# Substitutions in a nanobody against UPF0225 protein F945_00231

Target, UPF0225 protein F945_00231: MPIQSCPCGGAEYARCCQPLHLGQAHAVTAEQLMRSRYSAFALAQIDYIVQTTAIAQQATLDRAAITDWSQSNRWLGLEVLQTNEQLDKHHALVEFRAHYDDGQPQQHHERSYFVRLDEHWFFLDPTTTGLPTMKQPCVCGSLKKFKHCCAQYL

Starting nanobody, numbered sequentially like the target: QWQLVESGGGLVQAGGSLRLSCTASGFTRSIYIMGWYRQTAGNEREWVAFITISGITKYADSVKGRFTISRDNAKNTVYLQMNSLKPEDTAVYYCAASSVVTGGKKDELIQYWGQGTPVTVSS

Here is the predicted structure of the unmutated complex.
Amino acid sequence: MPIQSCPCGGAEYARCCQPLHLGQAHAVTAEQLMRSRYSAFALAQIDYIVQTTAIAQQATLDRAAITDWSQSNRWLGLEVLQTNEQLDKHHALVEFRAHYDDGQPQQHHERSYFVRLDEHWFFLDPTTTGLPTMKQPCVCGSLKKFKHCCAQYL
Amino acid sequence: QWQLVESGGGLVQAGGSLRLSCTASGFTRSIYIMGWYRQTAGNEREWVAFITISGITKYADSVKGRFTISRDNAKNTVYLQMNSLKPEDTAVYYCAASSVVTGGKKDELIQYWGQGTPVTVSS
Repeated sequence: MPIQSCPCGGAEYARCCQPLHLGQAHAVTAEQLMRSRYSAFALAQIDYIVQTTAIAQQATLDRAAITDWSQSNRWLGLEVLQTNEQLDKHHALVEFRAHYDDGQPQQHHERSYFVRLDEHWFFLDPTTTGLPTMKQPCVCGSLKKFKHCCAQYL
Repeated sequence: QWQLVESGGGLVQAGGSLRLSCTASGFTRSIYIMGWYRQTAGNEREWVAFITISGITKYADSVKGRFTISRDNAKNTVYLQMNSLKPEDTAVYYCAASSVVTGGKKDELIQYWGQGTPVTVSS
């Protein structure tokens, strides 16, 4: 098997994102999670994309659309512009630019927010439906009210 | 070349209704998200609603229950039915579209913008 560079711009895939995709390790920072999710889009690891989204949002994801977008794009690169791993005790920000070709060159600039629960990082997806009310438990799986936890990032 | 063409704007009395339309043409790829933003003078564009190609809808809290977004995929057209209009709904309404499927907050998702259609709600 040829040695494969990691799509995220890290080292060899087998030493960068593949252990996370295989479930042998988990991301220890939000930046590592974001890079591993970019690589998952580039390699069509759809279960990984779903399982690294906030727990209460996973059932509302459009898996068919995610799969089609992942497989029909040519993923060209990733630039991490800044990170804040400590927005608060449980939240982080990664700002990045993704480069891909969907029939024409595209550049997607994003400020992504992440939440940590029990040492695992999850992406907070602002495009999902079925968000809790402000007083109900947060999408992250904590016992905190949504308004006092992740609501500001959605 | 791609186009997003809005129609249906105009002047309406408070409590009235209006239906906006936007037709997409000239795109080389499926448009996953279509939606509406609005802007008043001196302010940033405010997200109103979006609908995915599979029919998933989401609304800003300020319009929930009064506005309904719908989509005709065969015509590449999105509609915004605006009921129980208030003077606060006065704005230029912009059609918005994207092939981005997941990620980012609403403004970061949008790749394509229409030229806007004015809506005025008189008291």

All structures and binding outcomes here were predicted computationally, not measured.

## Step 1: E to H at position 108

Changing E to H at position 108, in CDR3, was predicted to destabilize the complex. The glutamate had rested against target E110 and R111, with backbone-mediated hydrogen bonds to target H108 and R111. The histidine variant could not be placed reliably, so losing those contacts is only a possible explanation.

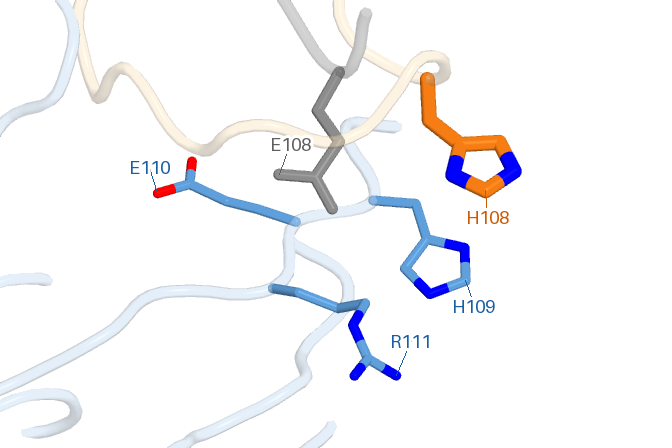
E to H at position 108, with the old side chain in gray, the new one in orange, and target H109, E110 and R111 in blue. In every panel, a dashed line is a polar contact in that particular model; a bond that most other predictions lack is treated as absent in the text.

## Step 2: T to W at position 102

Predicted affinity was lower with T to W at position 102, in CDR3. The threonine had touched target F41 and hydrogen-bonded to target D125. Tryptophan's double ring may have been too bulky for that space, although there was no dependable pose to confirm it.

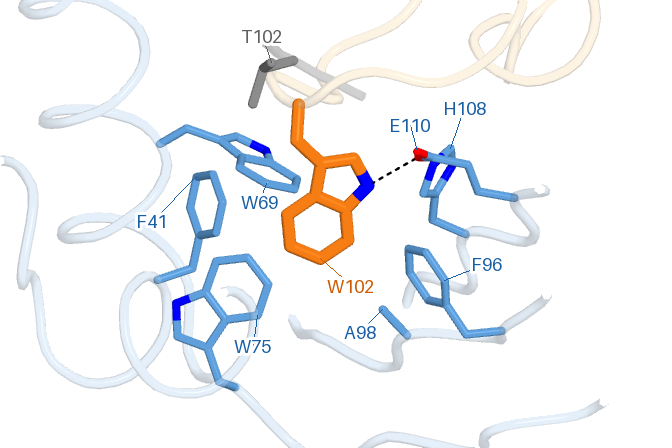
T to W at position 102, with target F41, W69, H108 and E110.

## Step 3: Q to L at position 111

The CDR3 substitution Q to L at position 111 was inferior by the score. Glutamine had formed hydrogen bonds with target Y100 and Q106, which a leucine side chain cannot make. That may account for the loss, but the variant's placement was uncertain.

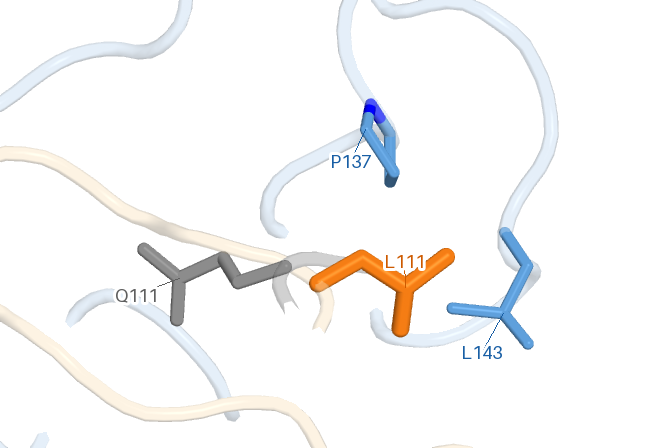
Q to L at position 111, with the old binder laid onto the new pose near target P137 and L143.

## Step 4: Y to M at position 32

In CDR1, Y to M at position 32 lowered predicted affinity. The tyrosine had lain against target A65 and hydrogen-bonded to target D62. Methionine has neither the hydroxyl nor the flat ring, and without a trustworthy pose either could have been the missing feature.

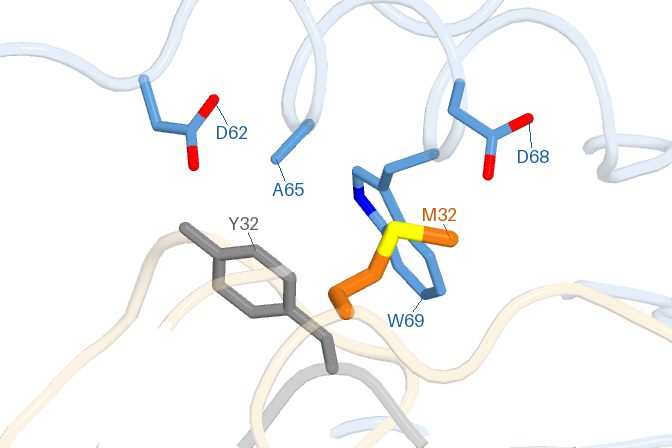
Y to M at position 32, with target D62, A65, D68 and W69.

## Step 5: Y to L at position 32

At the same site, Y to L at position 32 was predicted to destabilize the complex, leaving the starting design as the baseline. This variant also lacked a reliable binding mode. Leucine, like methionine, cannot reproduce the hydrogen bond to target D62, which suggests that hydrophobic bulk alone was not enough.

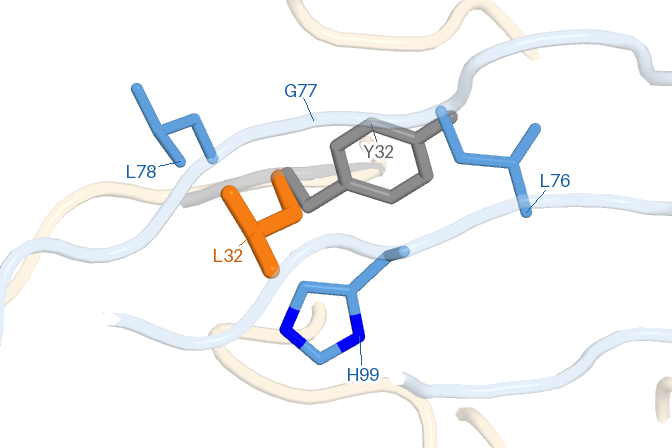
Y to L at position 32, with the old binder laid onto the new pose near target L76, G77, L78 and H99.

## Step 6: K to N at position 58

Changing K to N at position 58, in CDR2, was predicted to stabilize the complex, and the variant became the baseline. Lysine had hydrogen-bonded to the backbone of target P126 and T128. Asparagine kept the T128 bond and settled against target T128 and T129, so its short amide may have suited close approach to this loop.

The whole pose shifted as well. Binder R29 gave up its salt bridge to target D68 and its hydrogen bonds to target S72 and N73, gaining a salt bridge to target D102 and a hydrogen bond to target Q106. Binder Y32 picked up a hydrogen bond to target D68. Some of the benefit may have come from this rearrangement.

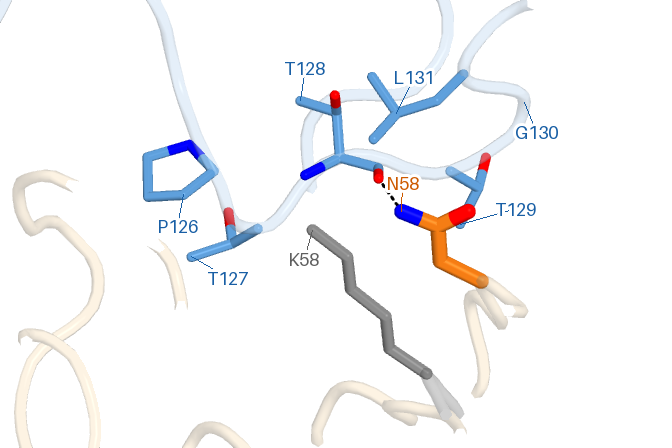
K to N at position 58, with the target stretch from P126 to L131.

## Step 7: T to K at position 102

Predicted affinity fell with T to K at position 102, in CDR3. In the shifted baseline, threonine touched target W69 and hydrogen-bonded to target E110. Lysine instead reached target I66 and formed a salt bridge with target D125, while its backbone bonded to target H108. The new ion pair apparently did not make up for losing the E110 bond and contacts made by binder R29, S54 and V101.

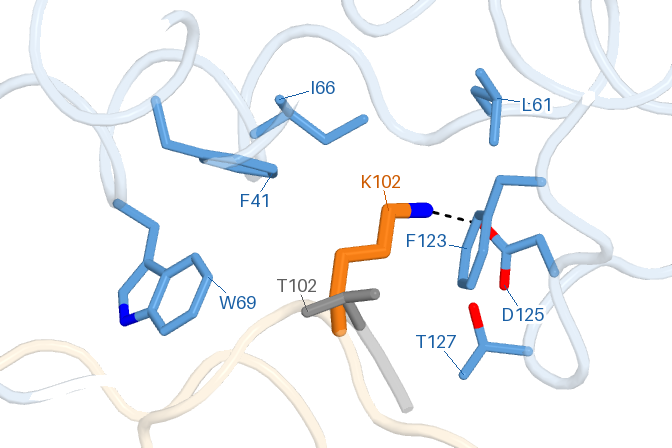
T to K at position 102, with target I66, W69 and D125.

## Step 8: L to G at position 109

The CDR3 substitution L to G at position 109 was far inferior by the score. Leucine had sat against target T127, whereas glycine only grazed target H108. Binder F50 replaced binder I33 against T127, and binder V101 lost contact with target F41. Removing the side chain probably cost nonpolar packing and may have loosened the loop.

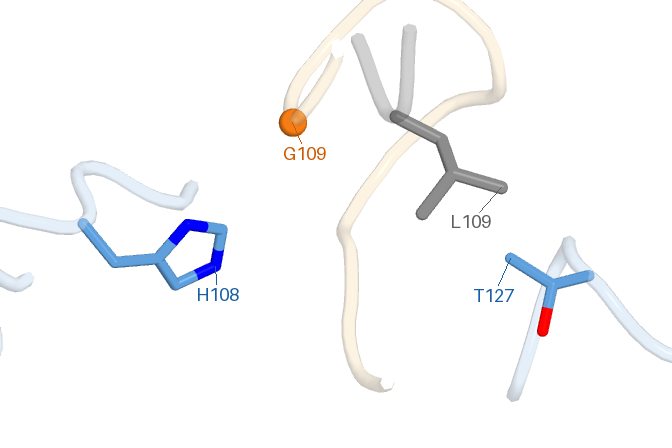
L to G at position 109, with target H108 and T127.

## Step 9: T to H at position 102

Predicted affinity was higher with T to H at position 102, and this CDR3 substitution joined the baseline. Histidine preserved threonine's contact with target W69 and its hydrogen bond to target E110. It added a hydrogen bond to target R37, a backbone bond to target H108, and packing against target F41, E110 and F123.

A compact ring that can both donate and accept hydrogen bonds plausibly suited this mix of aromatic and charged residues. The gain came despite binder S54 losing a backbone bond to target D62 and binder V101 leaving target F41.

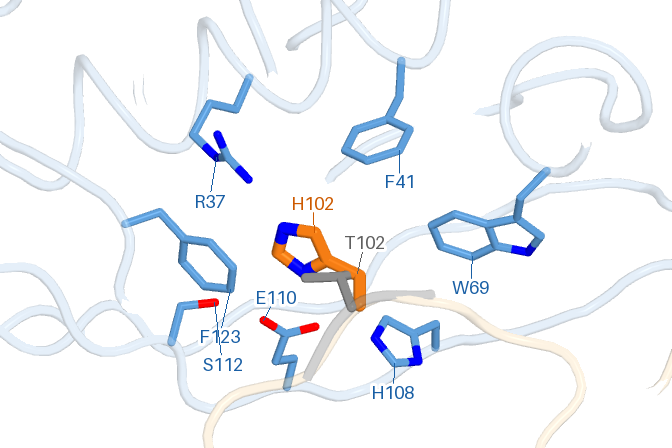
T to H at position 102, with target R37, F41, W69, E110 and F123.

## Step 10: K to R at position 106

Changing K to R at position 106, in CDR3, was superior by the score and was carried forward. Lysine had hydrogen-bonded to the backbone of target P126, while arginine merely brushed target P126, L131 and L154. These contacts do not explain the improvement.

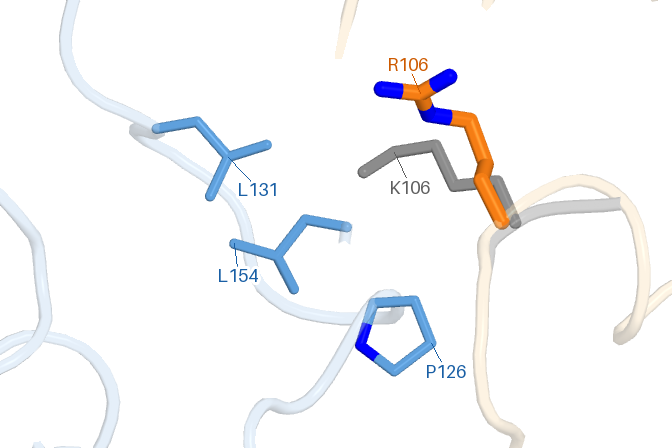
K to R at position 106, with target P126, L131 and L154.

## Step 11: L to I at position 109

In CDR3, L to I at position 109 was predicted to destabilize the complex severely. Leucine had been resting on target P126 and T127, but isoleucine lay against target H108 instead. Binder H102 lost its backbone bond to H108 and its packing against target E110, although binder G104 gained a backbone bond to E110 and binder R29 rearranged its contacts.

Isoleucine branches closer to the backbone, which may have reshaped the loop. Together with the glycine result, this pointed to contact with the target loop around T127 as leucine's likely contribution.

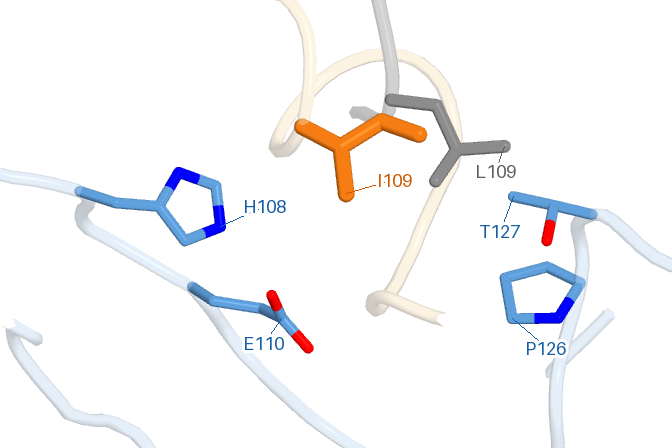
L to I at position 109, with target H108, E110, P126 and T127.

## Step 12: S to K at position 30

The CDR1 substitution S to K at position 30 raised predicted affinity and entered the baseline. Serine had scarcely reached target D68, whereas the longer, positively charged lysine formed a salt bridge with this helix residue. That pairing probably helped, although binder R29 also moved a hydrogen bond from target Q106 to target Y100, and binder I33 lost contact with target T127.

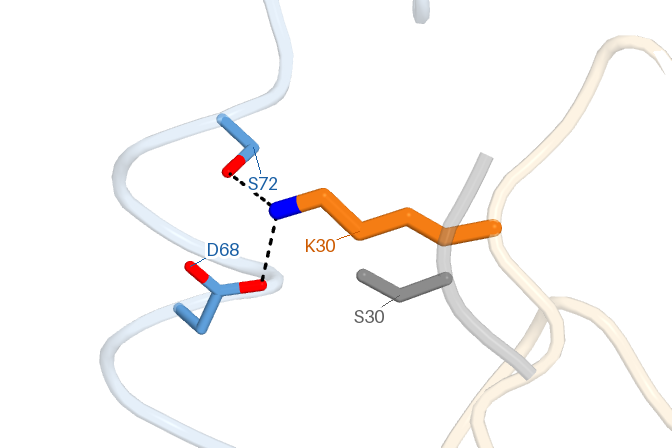
S to K at position 30, with target D68 and S72.

## Step 13: H to Y at position 102

Predicted affinity was much lower with H to Y at position 102, in CDR3. Tyrosine still touched target F41 and F123 and reached target I66 and D125, but it lost the contact with target W69 and the hydrogen bonds to target R37, E110 and H108. Like lysine earlier, it lay toward D125 and left E110 behind. Histidine's size and polar partners therefore seemed to matter more than aromatic character alone.

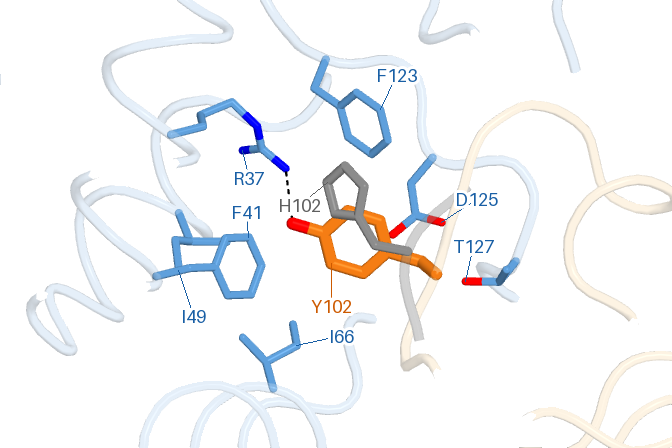
H to Y at position 102, with target R37, F41, I66, F123 and D125.

## Step 14: Y to M at position 32

Repeated on the current baseline, Y to M at position 32 was far inferior by the score. The CDR1 tyrosine now lay against target D68 and W69 and hydrogen-bonded to D68. Methionine touched both residues and target A65 but made no such bond, and a regained bond from binder R29 to target Q106 did not compensate. This suggests a role for the hydroxyl, though the rigid ring may also have counted.

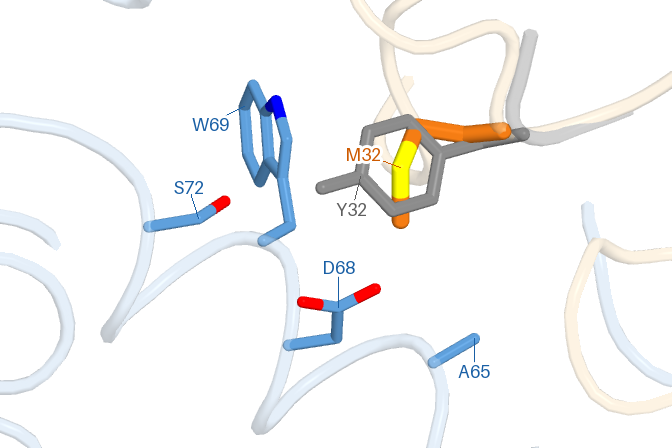
Y to M at position 32, with target A65, D68, W69 and S72.

## Step 15: K to R at position 30

Changing K to R at position 30, in CDR1, left predicted affinity about the same, so the baseline kept lysine. Both side chains formed a salt bridge with target D68. A positive charge with enough reach appeared to matter more than the group carrying it.

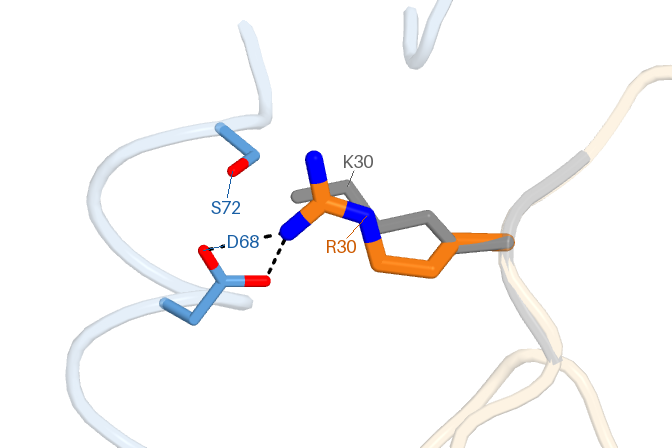
K to R at position 30, with target D68 and S72.

## Step 16: V to L at position 101

The CDR3 substitution V to L at position 101 was roughly equivalent by the score and was not kept. Either residue nestled against target A65, I66 and W69, so valine seemed to cover this helical patch adequately. A new salt bridge between binder E108 and target R111 brought no clear net benefit.

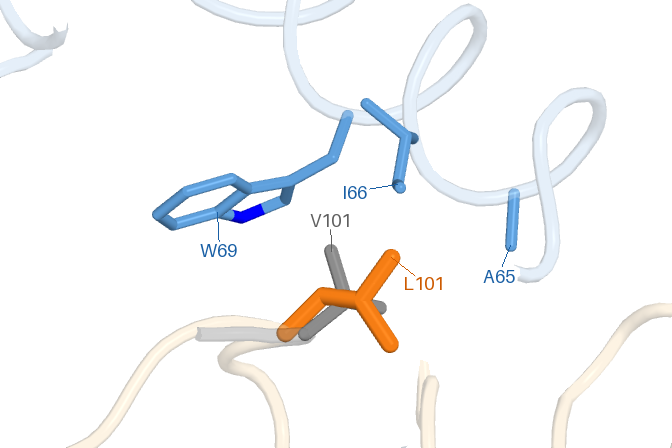
V to L at position 101, with target A65, I66 and W69.

## Step 17: I to L at position 56

In CDR2, I to L at position 56 had little effect on the complex's predicted stability, and isoleucine stayed. Both isomers leaned on target D62, suggesting that branching mattered little here. Elsewhere, binder I33 regained contact with target T127, while binder T28 lost a hydrogen bond to target Q104.

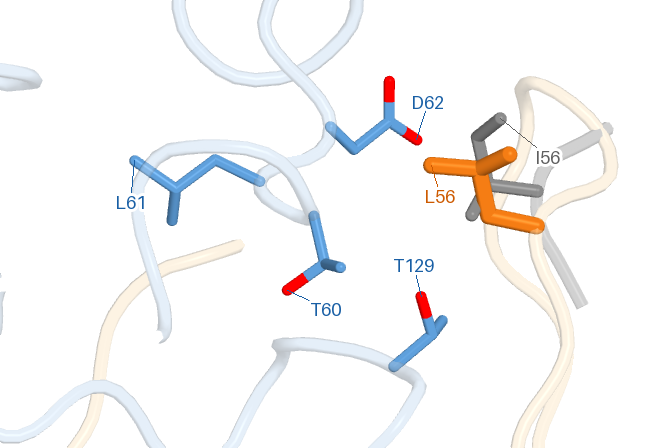
I to L at position 56, with target T60, L61, D62 and T129.

## The best design

The best variant was the baseline from step 12, which was far superior to the start by the score and had a confidently predicted interface. It carried S to K at position 30, K to N at position 58, T to H at position 102 and K to R at position 106.

Final sequence: QWQLVESGGGLVQAGGSLRLSCTASGFTRKIYIMGWYRQTAGNEREWVAFITISGITNYADSVKGRFTISRDNAKNTVYLQMNSLKPEDTAVYYCAASSVVHGGKRDELIQYWGQGTPVTVSS

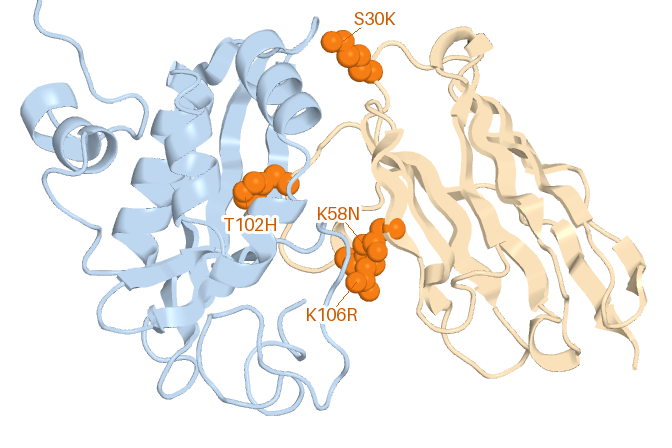
The whole final complex, with the target in pale blue, the binder in pale orange and the side chains that differ from the start as orange spheres.

## What this target wants from a binder

In CDR3, the predictions favor histidine at position 102, where it fitted among target F41, W69 and F123 while hydrogen-bonding to target R37 and E110. They also favor leucine at 109 against target P126 and T127, and either valine or leucine at 101 against target A65, I66 and W69. Arginine was preferred to lysine at 106, without an evident structural reason.

In CDR1, they favor engaging target D68 with both a tyrosine at 32 and a long, positive side chain at 30. In CDR2, they favor asparagine at 58 beside target T128 and T129, while 56 accepted isoleucine or leucine. Binder R29, paired with target D102, and binder K105, beside target Y113 and Y153, also belonged to the final interface but were never varied.

The predictions argue against tryptophan, lysine or tyrosine at 102, glycine or isoleucine at 109, and methionine or leucine at 32. Histidine at 108 and leucine at 111 were disfavored too, though only tested on the starting design and with uncertain poses. Similar side chains were not always interchangeable: exchanging leucine and isoleucine made little difference at 56 but sharply lowered predicted affinity at 109.